# An antibody Fv on a helical surface of a plasmid stabilization protein

The surface covered by this binder consists of two helical stretches and the short turn between them, with hydrophobic side chains lying among charged and polar ones. It belongs to a plasmid stabilization system protein from Alphaproteobacteria.

Target sequence: MTYRIIFSPEAEEDLIGIYRFVSQRSGRDLALGYVQRIEAYCRGFATFPKRGTCRDDLAPNTRLVGFERRVMIAFHIDGDLVVFDRILYGGRSLDRLSDDED

The binder is an antibody Fv, made of the variable domains of a heavy chain (HC) and a light chain (LC).

Starting design: VH: QVQLVQSGAEVKKPGASVKVSCKASGYTFTSYWINWVRQAPRQGLEWMGMINPGDGKTRYAQKFKDRVTMTRDTSTSTVYMELSSLRSEDTAVYYCARNGPPSLIGGIDYWGQGTLVTVSS VL: DIVMTQTPLSLSVTPGQPASISCRSSESVNLLGIVDYLYWYLHKPGQPPQLLIYLASNRFSGVPDRFSGSGSGTDFTLKISRVEAEDVGVYYCMQGLFDPDTFGGGTKVEIK

Every structure and every effect on binding described here is computed, not measured. Binder residues carry the prefix HC or LC, and numbering runs sequentially along each chain instead of following an antibody scheme. Each variant is made from the incumbent, the best design so far, and compared with it.

In the starting design, the first LC loop lies across both helices, against target E12, L15, I16, Y19, V35 and E39. The third LC loop meets target Y19, R28, D29 and L32, while the HC loops reach target R20, Q24 and G27.

## 1. LC F98W

With LC F98W, predicted binding suffers badly. The phenylalanine, in the third LC loop, rests against target L32, whereas the tryptophan variant cannot be placed reliably on the target. The larger indole ring may not fit the space beside that leucine.

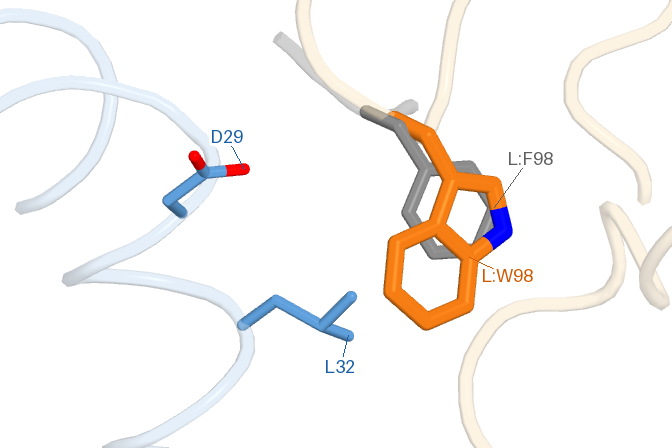
LC F98W beside target D29 and L32, with the old side chain gray, the new one orange and target residues blue. In every panel, a dashed line is a polar contact in that particular model; only those that persist from model to model count as bonds in the text.

## 2. HC W33D, HC R59H and LC Y37M

Together, HC W33D, HC R59H and LC Y37M are predicted to impair binding. HC W33 hydrogen-bonds to the backbone of target Q24, and the aspartate also bonds to that residue. Histidine at HC 59 keeps the arginine's contact with target G27.

The clearest loss is at LC 37, where tyrosine lies against target Y19 but methionine only grazes target Y19 and R20. Reduced aromatic packing is a plausible cause, though the mutations are not tested separately.

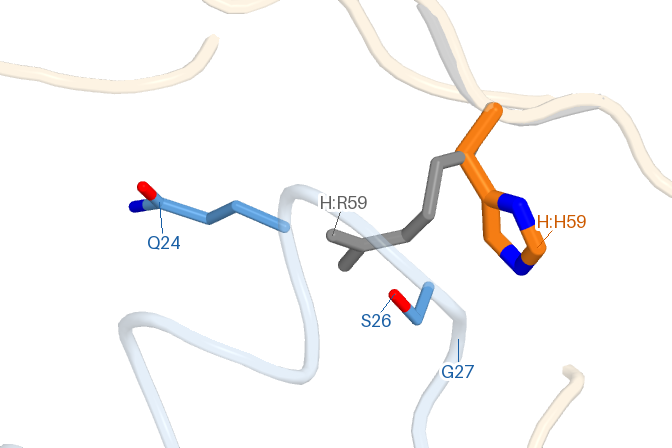
HC R59H near target Q24, S26 and G27, with the old binder laid onto the new pose.

## 3. HC S103E and LC I34L

The computed ranking places HC S103E with LC I34L far below the incumbent. HC S103, in the third HC loop, only brushes target R20, and LC I34, in the first LC loop, sits against target E12 and I16. No dependable complex emerges for the variant. An acid near an arginine and an exchange of hydrophobic isomers both look mild, so the contacts do not explain the result.

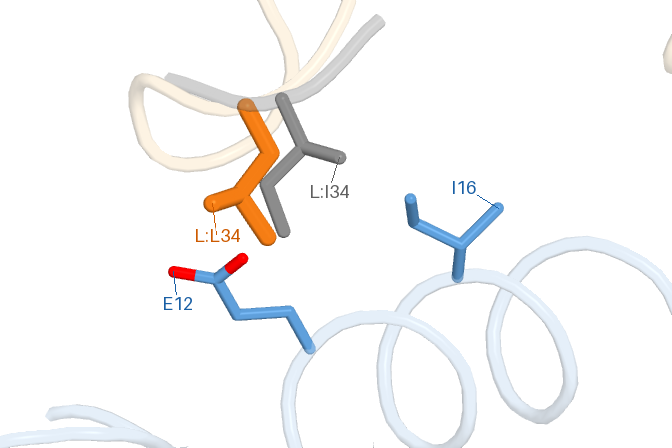
LC I34L beside target E12 and I16.

## 4. HC S103E, LC I34L and LC D99E

When HC S103E, LC I34L and LC D99E enter the binder, predicted affinity falls steeply. LC D99 lies against target R28 and hydrogen-bonds to its backbone, while its own backbone bonds to target D29. Glutamate lengthens the side chain and keeps a negative charge near that target acid. The binding mode is again uncertain, but the other two mutations already have that effect, so little can be inferred about LC D99E.

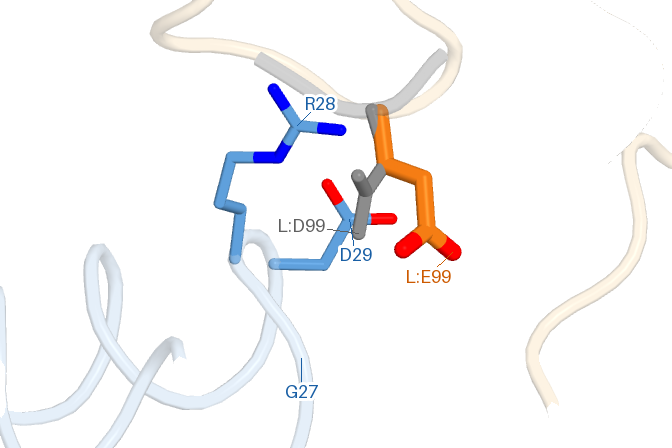
LC D99E beside target G27, R28 and D29.

## 5. LC L31I

LC L31I appears highly detrimental to modelled binding. This leucine of the first LC loop nestles against target I16 and Y19, and with isoleucine the Fv has no well-defined position. The two side chains match in size and are similarly hydrophobic, which points to shape: branching next to the backbone may suit this site poorly.

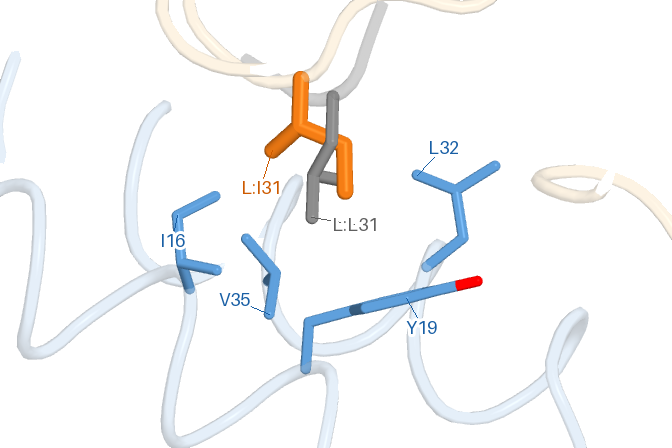
LC L31I among target I16, Y19, L32 and V35.

## 6. HC S31D, HC S103R and LC L31I

In the case of HC S31D, HC S103R and LC L31I, predicted binding suffers severely. HC S31 has no persistent target contact, and arginine at HC 103 would bring positive charge near target R20. The variant gives no trustworthy complex. Since LC L31I does this alone, the HC mutations can only be said not to rescue it.

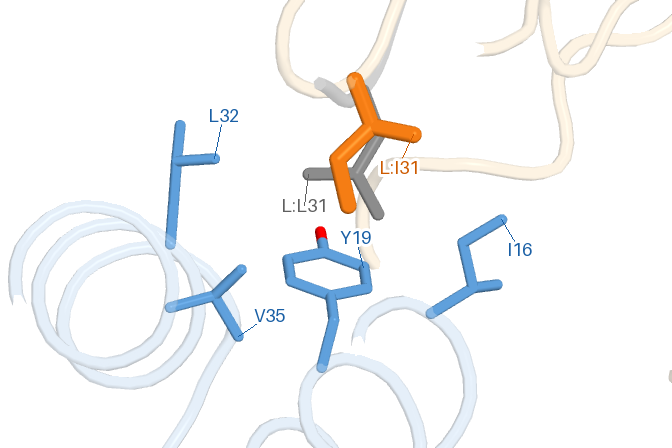
LC L31I with target I16, Y19, L32 and V35 around it.

## 7. LC L31I and LC D101W

LC L31I with LC D101W is expected to impair binding greatly. Tryptophan removes the charge with which LC D101 forms a salt bridge to target R28, and the variant cannot be positioned with confidence. LC L31I again masks the effect of its partner. The starting design remains the incumbent.

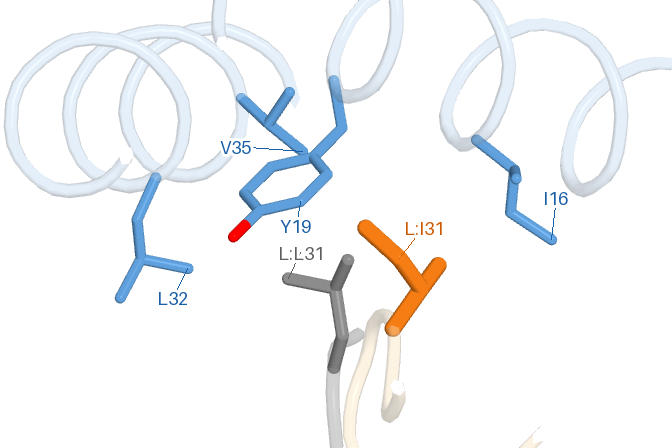
LC L31I facing target I16, Y19, L32 and V35.

## 8. HC S103Q and LC F98K

Prediction places HC S103Q with LC F98K above the incumbent. Where serine only skims target R20, HC Q103 hydrogen-bonds to it through the binder's backbone. LC K98 keeps the contact with target L32, as the hydrocarbon stem of a lysine can.

A flexible chain may fit here more easily than tryptophan, and its charge may suit nearby target D29, although no salt bridge is seen. Neither mutation can take sole credit, and both pass into the new incumbent.

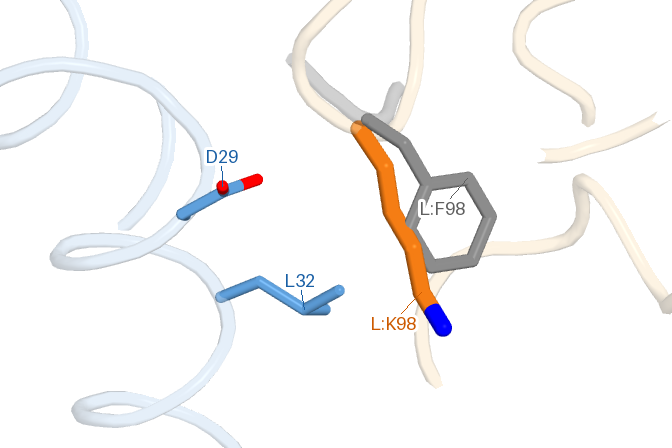
LC F98K beside target D29 and L32.

## 9. HC Q103E

When HC Q103E is introduced, predicted affinity roughly holds. The backbone hydrogen bond to target R20 gives way to a glancing contact, and LC V35 loses its packing against target I16. The glutamate forms no salt bridge, a reminder that neighbouring opposite charges need not pair. The lost contacts seem to matter little, and the incumbent keeps HC Q103.

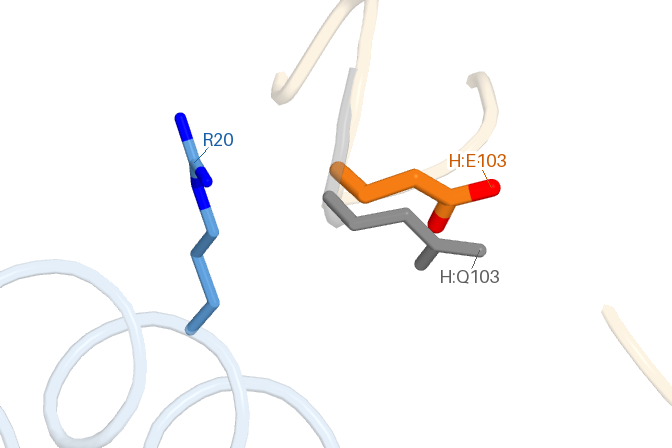
HC Q103E beside target R20.

## 10. HC R59L, LC G96E and LC L97D

With HC R59L, LC G96E and LC L97D, computed binding suffers heavily. In the incumbent, HC R59 bonds to the backbone of target S26 and covers target S26 and G27. The backbones of LC G96 and LC L97 bond to target R28 and Y19 respectively, and the leucine lies against target Y19 and L32.

No reliable arrangement is found for the variant. Losing the arginine's bond, crowding the glycine site and putting an acid on a hydrophobic patch could each contribute.

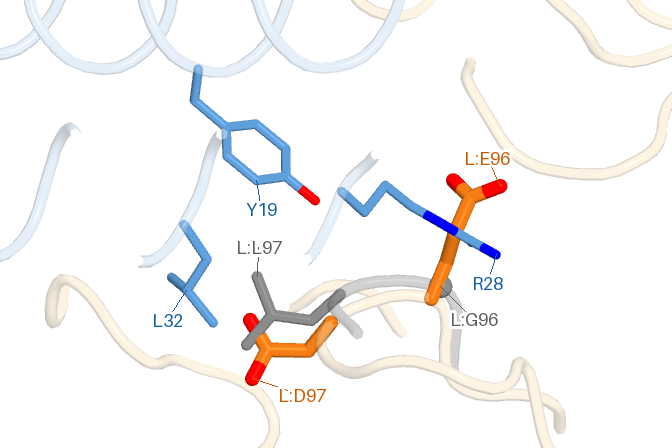
LC G96E and LC L97D near target Y19, R28 and L32, with the variant laid onto the earlier design's pose.

## 11. LC L31I

On the present incumbent, LC L31I is again predicted to impair binding, though less drastically than in variant 5. Isoleucine retains the contacts with target I16 and Y19, but elsewhere HC W33 no longer packs against target Q24. The altered branching may shift how the whole Fv sits.

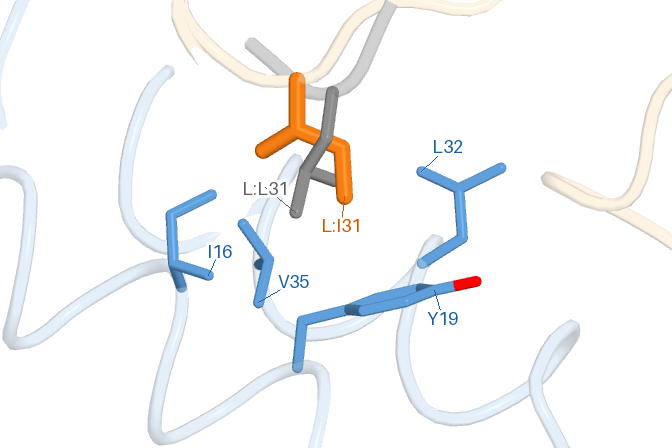
LC L31I next to target I16, Y19, L32 and V35.

## 12. LC L31R

The calculation ranks LC L31R far below the incumbent. A long, charged side chain replaces the leucine on target I16 and Y19, and no convincing complex results. The likely difficulty is burying a guanidinium group against a largely nonpolar surface.

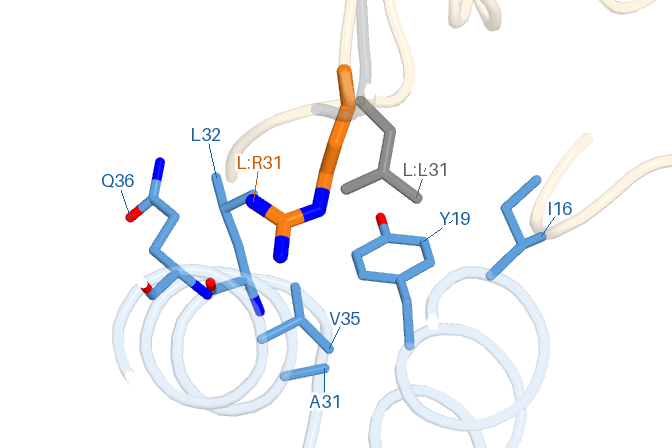
LC L31R near target I16, Y19, L32 and V35, with the variant laid onto the earlier design's pose.

## 13. HC K57N, LC L97I and LC D99E

When HC K57N, LC L97I and LC D99E go into the binder, predicted affinity falls. The shorter asparagine at HC 57 loses the lysine's hydrogen bond to the backbone of target R25. Isoleucine at LC 97 preserves the contacts with target Y19 and L32.

LC E99 gives up the aspartate's salt bridge, hydrogen bond and packing with target R28, yet stays near the like charge of target D29. LC K98 also parts from target L32. The lost polar contacts offer a reasonable explanation, but no single mutation is isolated.

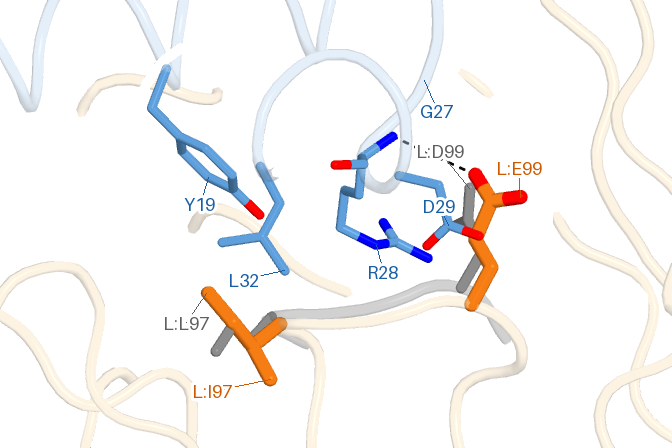
LC D99E and LC L97I beside target Y19, G27, R28, D29 and L32.

## 14. LC L97G

LC L97G appears very damaging to predicted binding. Glycine removes the side chain that covers target Y19 and L32, and the placement of the Fv becomes uncertain. Because glycine could in principle still make the backbone hydrogen bond, the loss probably reflects missing hydrophobic bulk or a floppier loop.

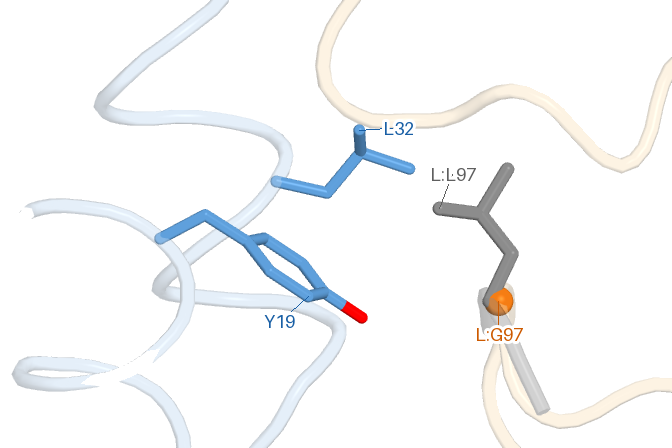
LC L97G near target Y19 and L32, with the variant laid onto the earlier design's pose.

## 15. LC L31M and LC I34L

As for LC L31M with LC I34L, modelled binding is essentially unaffected. Methionine keeps the contacts with target I16 and Y19, and leucine keeps those with target E12 and I16. Being nonpolar and unbranched, methionine may imitate leucine at LC 31 better than isoleucine or arginine can. The incumbent is unchanged.

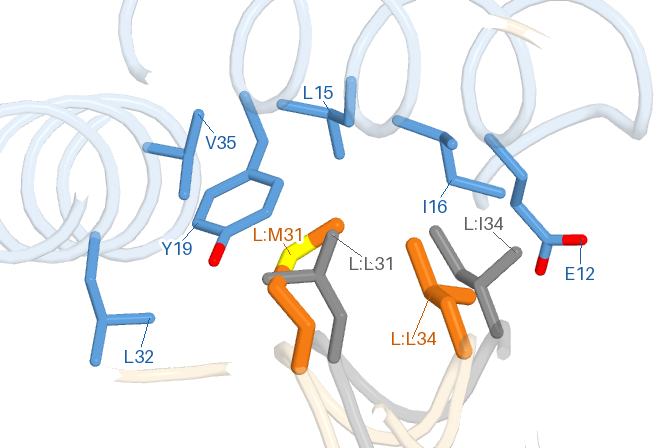
LC L31M and LC I34L against target E12, L15, I16, Y19, L32 and V35.

## 16. HC N99L, HC G106D and LC I34L

HC N99L, HC G106D and LC I34L together are predicted to improve binding. Neither position in the third HC loop has a lasting target contact beforehand. Now HC D106 lies against target R20 and forms a salt bridge with it, while HC L99 lightly touches target Q24 and R28. LC L34 meets target E12 and I16, as isoleucine does.

The salt bridge is the most plausible source of the gain, though it is not tested alone. HC 106 may aim an acid at target R20 better than HC 103 does. All three mutations are carried forward.

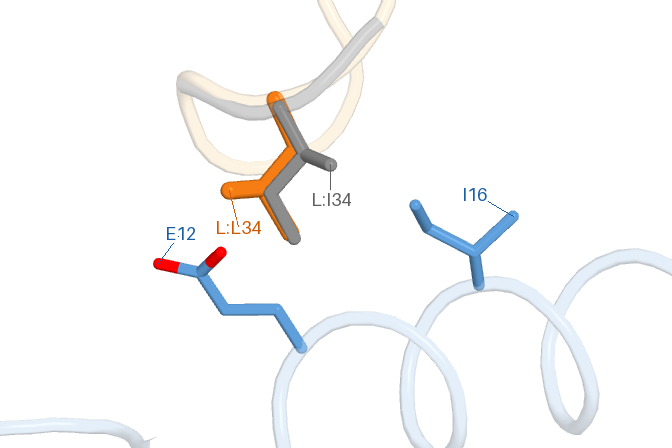
LC I34L next to target E12 and I16.

## 17. LC D101L

The computed ranking puts LC D101L above the incumbent. Leucine trades the salt bridge with target R28 for packing against the same residue. Nearby, LC D99 loses its bond to the backbone of target R28 but also escapes the like charge of target D29.

Arginine offers a hydrocarbon stem as well as a charge. With LC D99 still pairing with that charge, a nonpolar neighbour may serve better than a second acid. This variant becomes the incumbent.

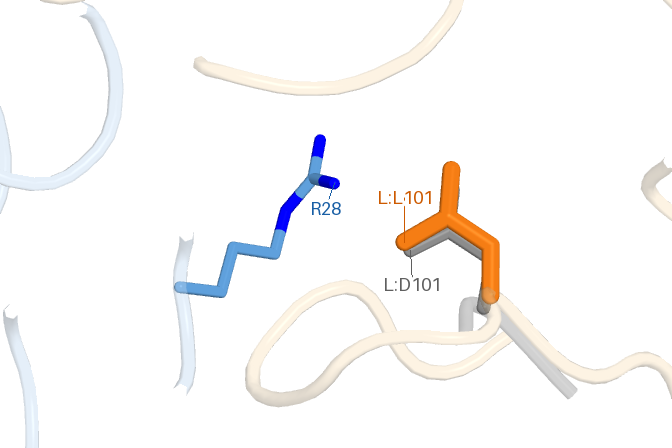
LC D101L beside target R28.

## 18. HC M50W, LC L31R and LC L101D

When HC M50W, LC L31R and LC L101D are put into the binder, expected affinity drops sharply. HC M50, in the second HC loop, has only marginal contact with target R28, and the variant yields no credible complex in which to judge the tryptophan. LC L31R is highly unfavorable alone and LC L101D reverses the preceding gain, so these two could account for the result.

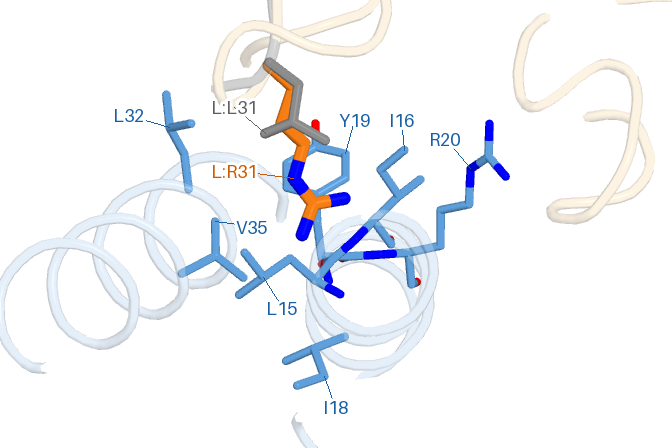
LC L31R near target L15, I16, Y19, L32 and V35, with the variant laid onto the earlier design's pose.

## The final design

The best design overall is variant 17, whose predicted binding is far better than that of the start. It carries HC N99L, HC S103Q, HC G106D, LC I34L, LC F98K and LC D101L.

Final sequence: VH: QVQLVQSGAEVKKPGASVKVSCKASGYTFTSYWINWVRQAPRQGLEWMGMINPGDGKTRYAQKFKDRVTMTRDTSTSTVYMELSSLRSEDTAVYYCARLGPPQLIDGIDYWGQGTLVTVSS VL: DIVMTQTPLSLSVTPGQPASISCRSSESVNLLGLVDYLYWYLHKPGQPPQLLIYLASNRFSGVPDRFSGSGSGTDFTLKISRVEAEDVGVYYCMQGLKDPLTFGGGTKVEIK

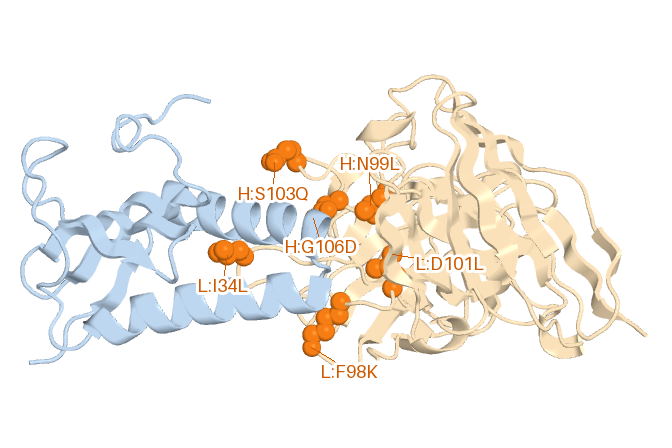
The whole final complex, with the target pale blue, the binder pale orange and side chains that differ from the start as orange spheres.

## What this target wants from a binder

The predictions favor well-fitted nonpolar side chains over target I16, Y19 and L32. Leucine suits LC 31, where methionine also seems tolerated, and LC 97 calls for hydrophobic bulk. LC L32, LC L34, LC V35 and LC Y37 extend the covered patch, while lysine at LC 98 can supply the contact with target L32.

Around this patch, the favored designs give target R20 and R28 each an acidic partner, HC D106 and LC D99 respectively, with leucine at LC 101 packed beside target R28. They retain the backbone hydrogen bonds of LC G96, LC L97 and HC P102. They also keep HC W33, HC K57 and HC R59, whose large, hydrogen-bonding side chains reach the stretch from target Q24 to G27.

The predictions most clearly disfavor isoleucine or arginine at LC 31, glycine at LC 97 and tryptophan at LC 98. Acids at LC 96 and LC 97, glutamate at LC 99 and methionine at LC 37 also warrant caution, although that evidence comes only from combined mutations.